Biochemist: The target is a DUF305 domain-containing protein from Pseudomonadota.

Target sequence: MLSHKTFWPALVASVLTLPVLAQDANHAHGSAEPAPHSAHASHASATDGHANEADSTRAYRAANDRMHAGMDTGFTGNADVDFARGMIPHHQGAIDMAKIQLQYGSDPQLRKLAEEVIAAQEQEIAFLQQWLERNGAAKP

Starting minibinder: GLSLTEQFYLGNLEDYEEMMEDLIAKGPSDDTDEKLKSLARMYNSSKRRLDAYLAEKAKEAAQ

Backbone model:
Amino acid sequence: MLSHKTFWPALVASVLTLPVLAQDANHAHGSAEPAPHSAHASHASATDGHANEADSTRAYRAANDRMHAGMDTGFTGNADVDFARGMIPHHQGAIDMAKIQLQYGSDPQLRKLAEEVIAAQEQEIAFLQQWLERNGAAKP
Amino acid sequence: GLSLTEQFYLGNLEDYEEMMEDLIAKGPSDDTDEKLKSLARMYNSSKRRLDAYLAEKAKEAAQ
């Protein structure tokens, strides 16, 4: 049986050959909504009062803070628009938590659930964004 | 400009790449191998959804 040290270079090479649509590194786009909502959006920035927290706890805290900020946007009085606008940050928060589970978690059942959460809610966010755009309610 | 949906998928793909790079920096172990495989699956899944979205967008523009 081969050890994972024998397979490590091949595994790393397989991972590193997955470029994002062959776009250049200057693809960053400061559009308001999706880019900086990752599980590690804090970029491991230390914050006072939390210096000795586990990395996963810091990540969960940052994800929760982002979700609350995204959901506190006020309501238009249109139930469909308010649903779509509110569900996007809610789902982004759930995806962020699932990414944290995949980065730091070890339980096979919770890791499987996290993958399923991401897959389902990515499709739902994409649908909601397109619905908002089609109905003239996308944020600038 | 890129649509919000395009930006969303690209952001997720960039997140997966960064997470995988962080794991690679920790070196090989049974734990890092399992996590890298999982993140690669998620990268590929999101990439397929982005490609499908872009294909639909291109088809609509051609009509």
């Amino acid at each position: 049986m081969l050890s994972h040290k024998t397979f490590w270079p091949a595994l790393v090479a397989s991972v590193l050959t997955l470029p994002v649509l062959a776009q250049d590194a200057n693809h960053a786009h400061g559009s308001a909504e999706p880019a900086p909502h990752s599980a590690h959006a804090s970029h491991a920035s230390a914050t006072d009062g939390h210096a000795n927290e586990a990395d996963s706890t810091r990540a969960y805290r940052a994800a929760n803070d982002r979700m609350h900020a995204g959901m506190d946007t006020g309501f238009t009085g249109n139930a469909d628009v308010d649903f779509a606008r509110g569900m996007i940050p809610h789902h982004q928060g759930a995806i962020d938590m699932a990414k944290i589970q995949l980065q730091y978690g070890s339980d096979p059942q919770l890791r499987k659930l996290a993958e399923e959460v991401i897959a389902a809610q990515e499709q739902e966010i994409a649908f909601l964004q397109q619905w908002l755009e089609r109905n003239g309610a996308a944020k600038p | 400009g890129l649509s919000l949906t395009e930006q969303f998928y690209l952001g997720n793909l960039e997140d997966y790449e960064e997470m995988m790079e962080d794991l690679i920096a920790k070196g090989p172990s049974d734990d890092t191998d399992e996590k890298l495989k999982s993140l690669a699956r998620m990268y590929n899944s999101s990439k397929r959804r982005l490609d499908a979205y872009l294909a639909e967008k291109a088809k609509e523009a051609a009509q």

Every structure and binding change here is a computer prediction rather than a measurement.

The first candidate changes the binder's first helix, E to K at position 14 and E to G at position 18. How does it fare?

Structural biologist: It ranks about level with the start, which remains the working design. Neither glutamate has a steady partner. The new lysine only grazes target D24 and H29, and the glycine target H37.

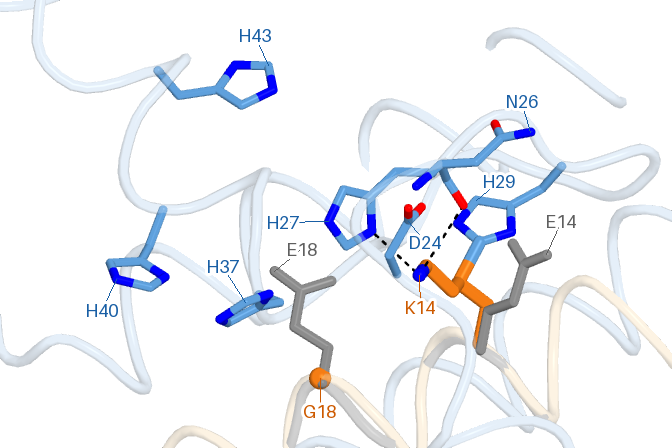
E to K at position 14 and E to G at position 18, with old side chains gray, new ones orange, and target residues including D24, H29 and H37 blue. Each close-up shows one of several predicted models, with close polar atoms joined by dashes; a bond that most other predictions lack is treated as absent in the text.

Biochemist: What about L to M at position 4, early in that helix?

Structural biologist: The ranking hardly moves, so the substitution is left out. Methionine rests against target Q129 and A138, which leucine only brushes, but the closer fit brings no evident advantage.

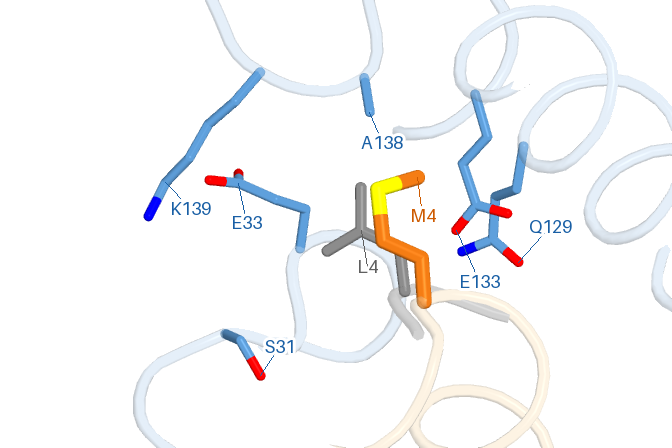
L to M at position 4, near target Q129, A138 and K139.

Biochemist: Suppose L to M at position 4 comes with S to T at position 46, in the second helix.

Structural biologist: That ranks better, and both enter the working design. Threonine keeps serine's hydrogen bond to target E122 and, with its extra methyl group, also packs against that residue. Binder M4 only skims target Q129 here and makes no difference alone, so threonine is the likelier contributor.

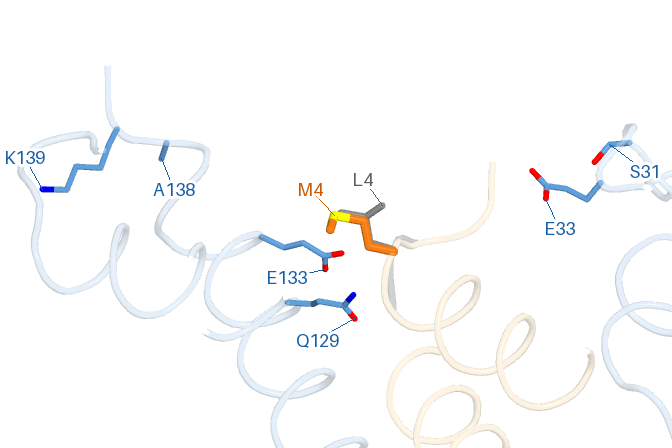
L to M at position 4, with target Q129, E133 and A138.

Biochemist: And M to Y at position 19 with D to I at position 51, one in each helix?

Structural biologist: The pair scores below the working design. Tyrosine lies against target K99 and Q103 just as methionine does, and position 51 has no steady partner either way. The contacts don't explain the drop.

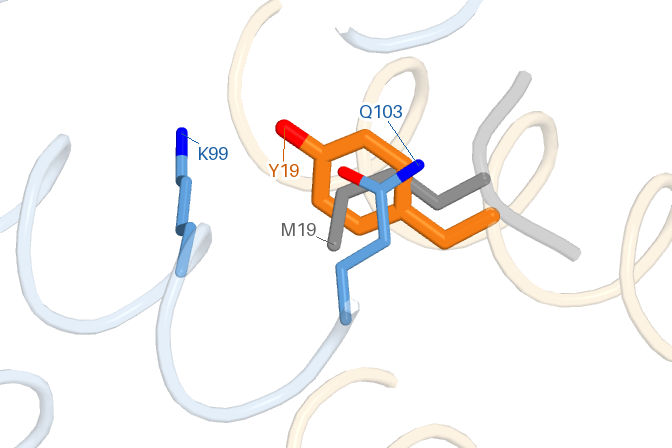
M to Y at position 19, beside target K99 and Q103.

Biochemist: What does Y to V at position 43 do in the second helix?

Structural biologist: It ranks about the same, so tyrosine stays. Valine gives up a hydrogen bond to the backbone of target P19 and most of the packing with target L18, suggesting those contacts contribute little here.

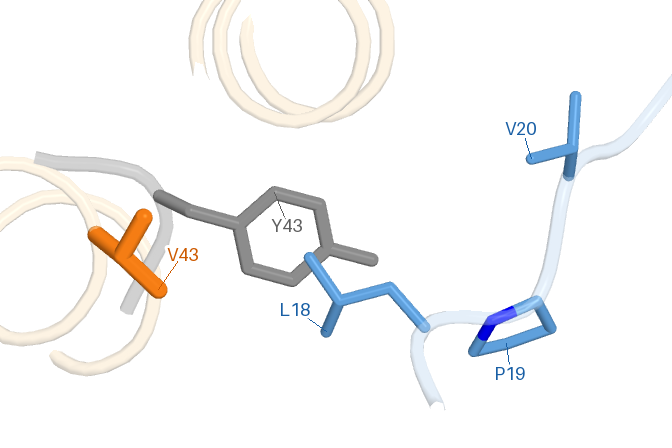
Y to V at position 43, with target L18, P19 and V20.

Biochemist: Next door, how about M to L at position 42?

Structural biologist: This candidate scores above the working design and replaces it. Leucine keeps methionine's contacts with target E115 and I118 and adds A119, so its branched shape may fit this helical surface better. Among other rearrangements, binder E34 settles against target R111, and binder K35 hydrogen-bonds to the backbone of target G105.

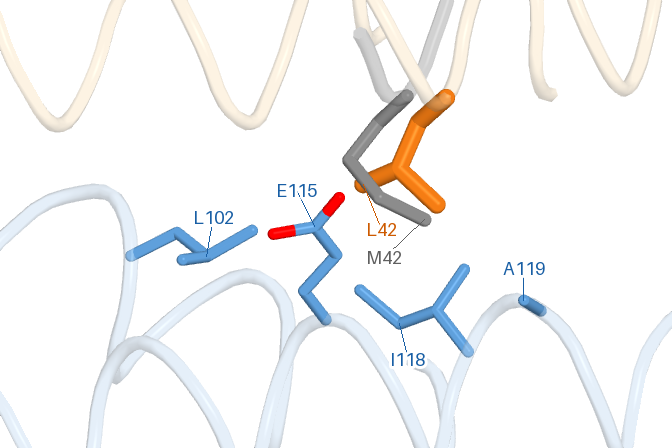
M to L at position 42, among target L102, E115, I118 and A119.

Biochemist: On either side of it, take R to K at position 41 and Y to F at position 43.

Structural biologist: Together they rank worse. Lysine preserves the salt bridge to target E115, while phenylalanine stays on target L18 and trades P19 for V20. The binder also shifts its seating, and I can't separate the two substitutions' effects.

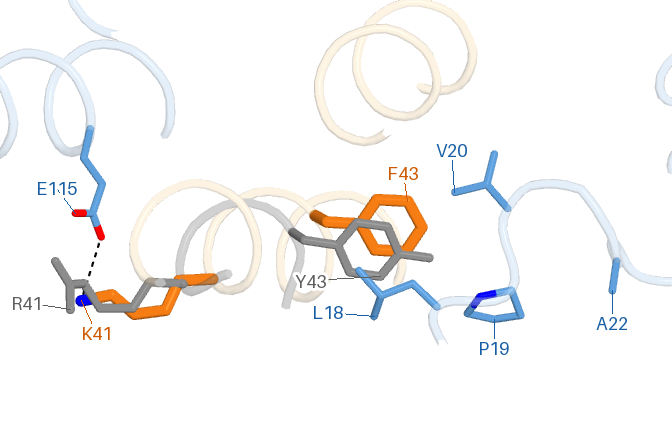
R to K at position 41 and Y to F at position 43, with target L18, P19, V20 and E115.

Biochemist: What happens with G to A at position 11 and K to R at position 35?

Structural biologist: That candidate ranks worse. Position 11, in the first helix, has no lasting contact before or after. In the second, arginine extends lysine's backbone hydrogen bonding from target G105 to L102 and Q103, but sits close to target R111. Repulsion between those positive charges may outweigh the new bonds, and binder E34 loses its contact with that target arginine.

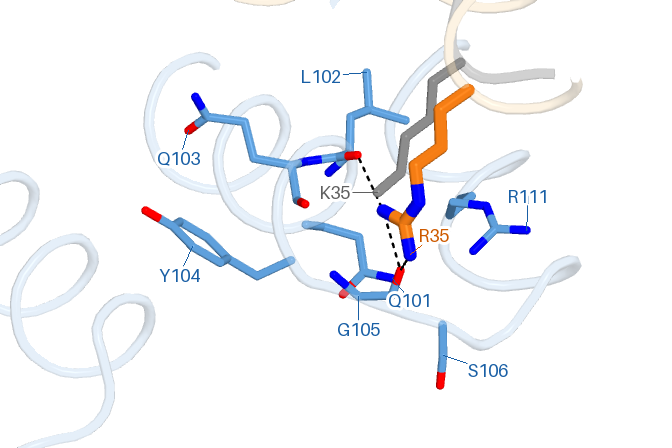
K to R at position 35, near target L102, Q103, G105 and R111.

Biochemist: How does D to A at position 15, in the first helix, compare?

Structural biologist: It scores below the working design. Aspartate forms a salt bridge with target K99, which the small, neutral alanine hardly reaches. Losing that charge pair is the likely cost.

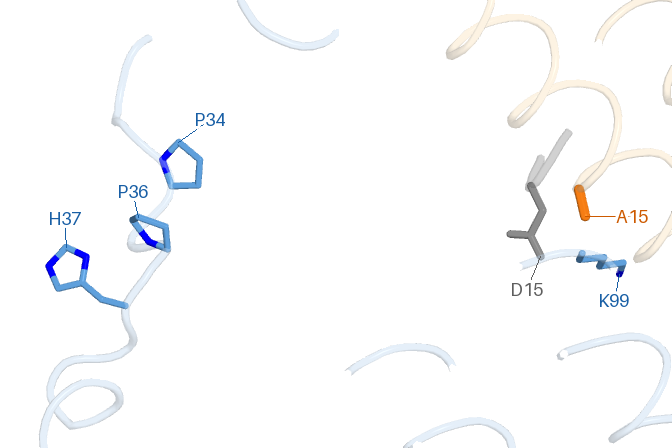
D to A at position 15, with target K99 and H37.

Biochemist: And L to F at position 10 with Y to K at position 43?

Structural biologist: They rank worse. Position 10, in the first helix, remains without a steady partner, while lysine loses tyrosine's packing with target L18 and P19. The binder moves, and its L36 leaves target W8. Since valine is tolerated at 43, that wider disturbance may matter more than losing the ring.

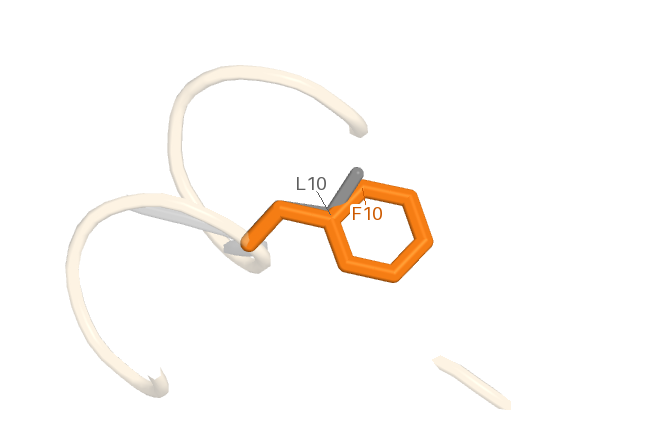
L to F at position 10, with the old binder overlaid on the new pose and no target residue near enough to draw.

Biochemist: What about E to T at position 34, early in the second helix?

Structural biologist: It ranks far worse. Glutamate lies along target R111, whereas threonine makes only glancing contact. Binder K35 also loses its bond to target G105, and binder L42 its contact with target A119. A long acidic side chain beside that arginine may help seat this whole stretch.

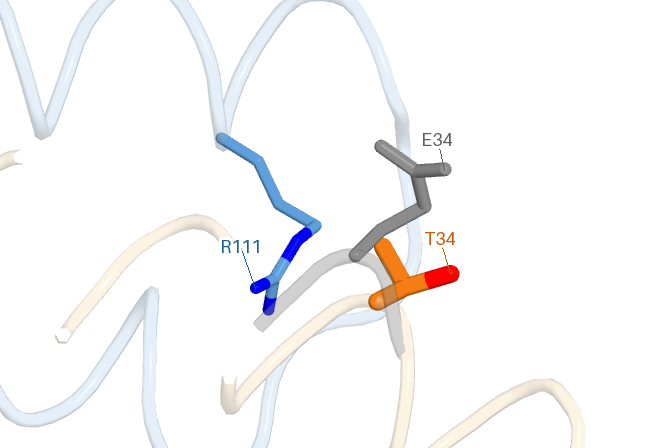
E to T at position 34, beside target R111.

Biochemist: Then E to S at position 14 with L to I at position 39?

Structural biologist: The ranking is essentially unchanged, and neither is kept. Position 14 still has no steady contact, and at 39, in the second helix, either isomer just brushes target L102.

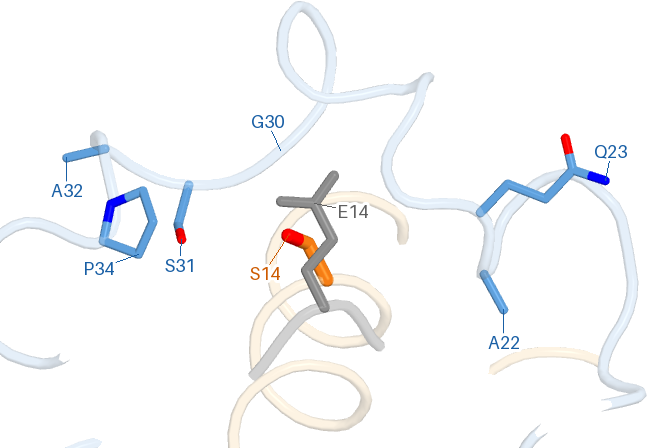
E to S at position 14, with target Q23, S31 and P34.

Biochemist: In the first helix, how do F to I at position 8 and E to K at position 18 fare?

Structural biologist: They score far below the working design. Phenylalanine spans target E122 and I125, while the smaller isoleucine reaches only I125. Position 18 loses just a faint contact with target H37. I suspect the missing ring, though the charge reversal could contribute.

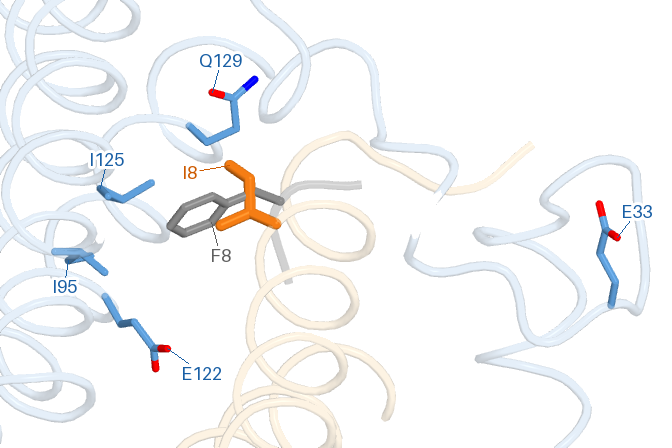
F to I at position 8, near target I95, E122 and I125.

Biochemist: In the second, what of D to N at position 33 and L to T at position 36?

Structural biologist: They rank roughly even with the working design, which stands. The binder repositions: its residue 33 swaps target H4 for a light touch on V20, and its residue 36 moves from target W8 and L11 to V15. This region seems to accept alternative arrangements.

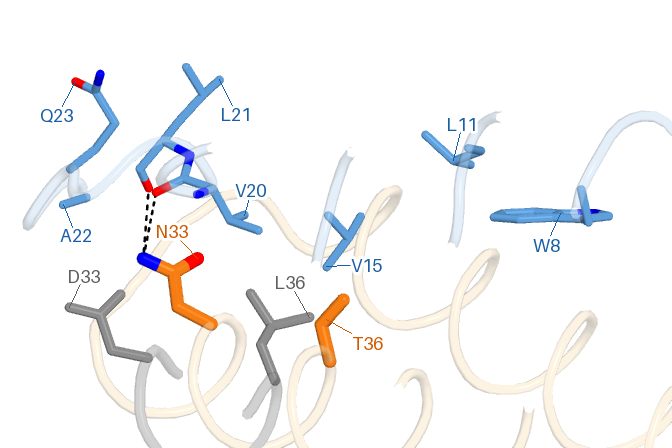
D to N at position 33 and L to T at position 36, with target W8, L11, V15 and V20.

Biochemist: Suppose D to N at position 33 comes instead with D to F at position 15.

Structural biologist: That ranks far worse. Phenylalanine rests against target K99 but cannot form aspartate's salt bridge. Binder residue 33 leaves target H4, and the binder shifts, pulling its M19 off target K99. Given the alanine result, the lost charge at 15 is probably part of the reason.

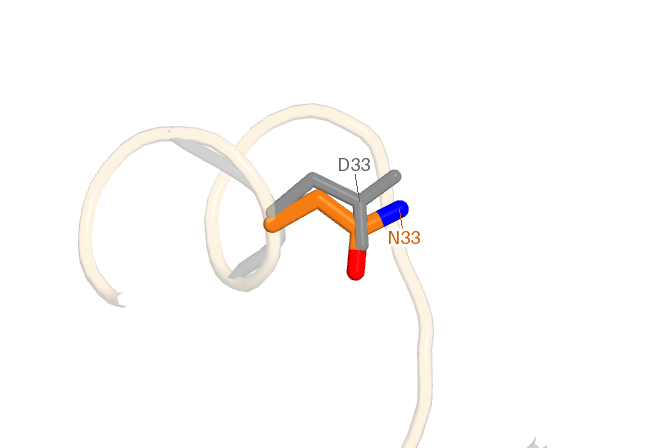
D to N at position 33, with the old binder superposed on the new pose and no target residue within drawing range.

Biochemist: How about E to Y at position 17 and M to Q at position 20, in the first helix?

Structural biologist: It's a near tie in rank, so neither carries forward. Tyrosine loses glutamate's slight contact with target Q23. The binder resettles, with glutamine against target W8 and V12 in place of methionine against V15, apparently an even trade.

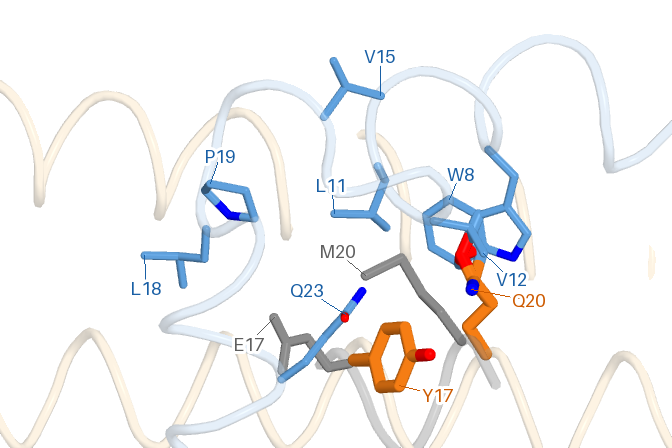
E to Y at position 17 and M to Q at position 20, with target W8, V12, V15 and Q23.

Biochemist: And S to A at position 38 with S to L at position 45, in the second helix?

Structural biologist: This candidate ranks far better and becomes the working design. Alanine gives up serine's hydrogen bond to target E115, only skimming it and L102. Leucine reaches target A119 from a previously unengaged position. Added nonpolar packing may help, and both new residues favor a helix more than serine does, but neither substitution appears alone.

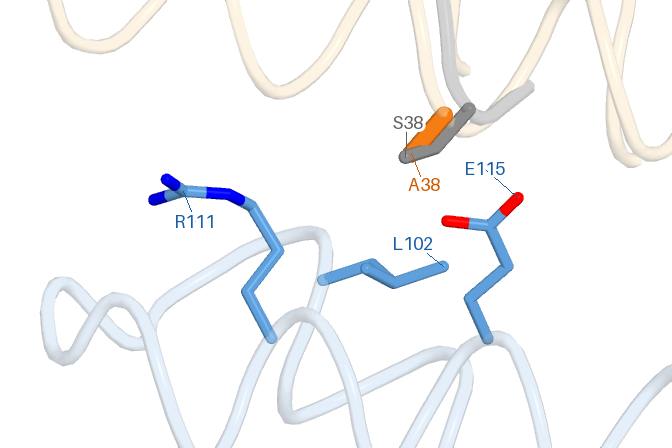
S to A at position 38, near target L102, R111 and E115.

Biochemist: What does L to W at position 42 do?

Structural biologist: It scores far below the working design. Tryptophan keeps target E115 and I118 and adds K99, L102 and A114, but loses A119. Its bulk appears to displace the binder, whose E34 leaves target R111 while its K35 approaches that like charge.

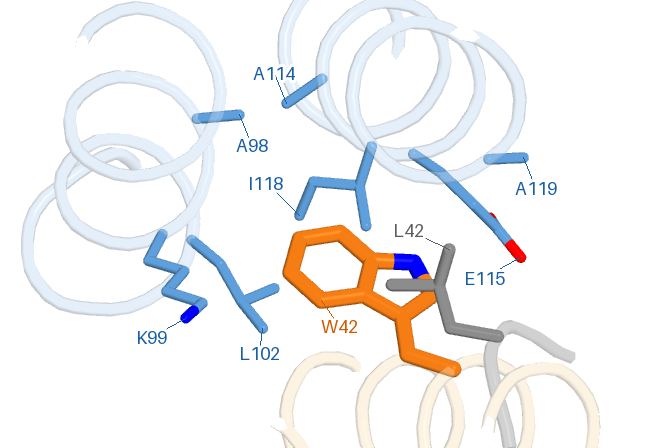
L to W at position 42, among target K99, L102, A114, E115 and I118.

Biochemist: What about D to A at position 22 and K to E at position 37, one in each helix?

Structural biologist: They rank about the same and aren't adopted. Neither original residue holds a steady contact in the working design. Alanine adds none, and glutamate only grazes target M1.

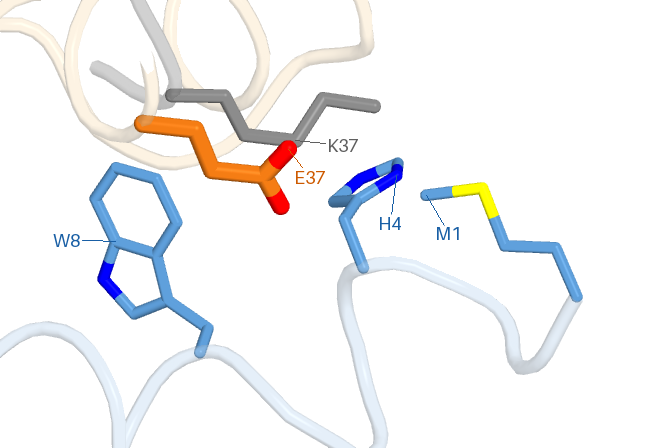
K to E at position 37, with target M1, H4 and W8.

Biochemist: Which design is best overall?

Structural biologist: The one combining L to M at position 4, S to A at position 38, M to L at position 42, S to L at position 45 and S to T at position 46. It ranks far better than the start, and its interface is predicted with confidence.

Its sequence: GLSMTEQFYLGNLEDYEEMMEDLIAKGPSDDTDEKLKALARLYNLTKRRLDAYLAEKAKEAAQ

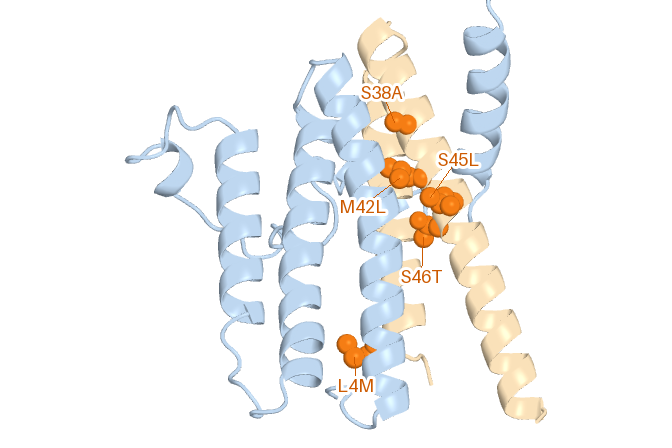
The whole final complex, with the target pale blue, the binder pale orange and side chains that differ from the start as orange spheres.

Biochemist: So what does this target want from a binder?

Structural biologist: The predictions favor moderately sized nonpolar side chains against target E115, I118 and A119: leucine at binder position 42, plus the pairing of alanine at 38 with leucine at 45. Around target E122, they favor an aromatic ring at binder position 8 and a threonine that both bonds and packs at 46. Binder N12 and R49 also bond to that glutamate, though neither is varied.

They also favor complementary charges, with binder D15 at target K99, binder E34 at target R111 and binder R41 at target E115. Binder positions 14, 17, 20, 22, 36 and 37 look more forgiving.

For predicted binding, avoid removing the acids at 15 and 34 or crowding 42 with tryptophan. Arginine at 35 and isoleucine at 8 also look unfavorable, though each appears only alongside another substitution.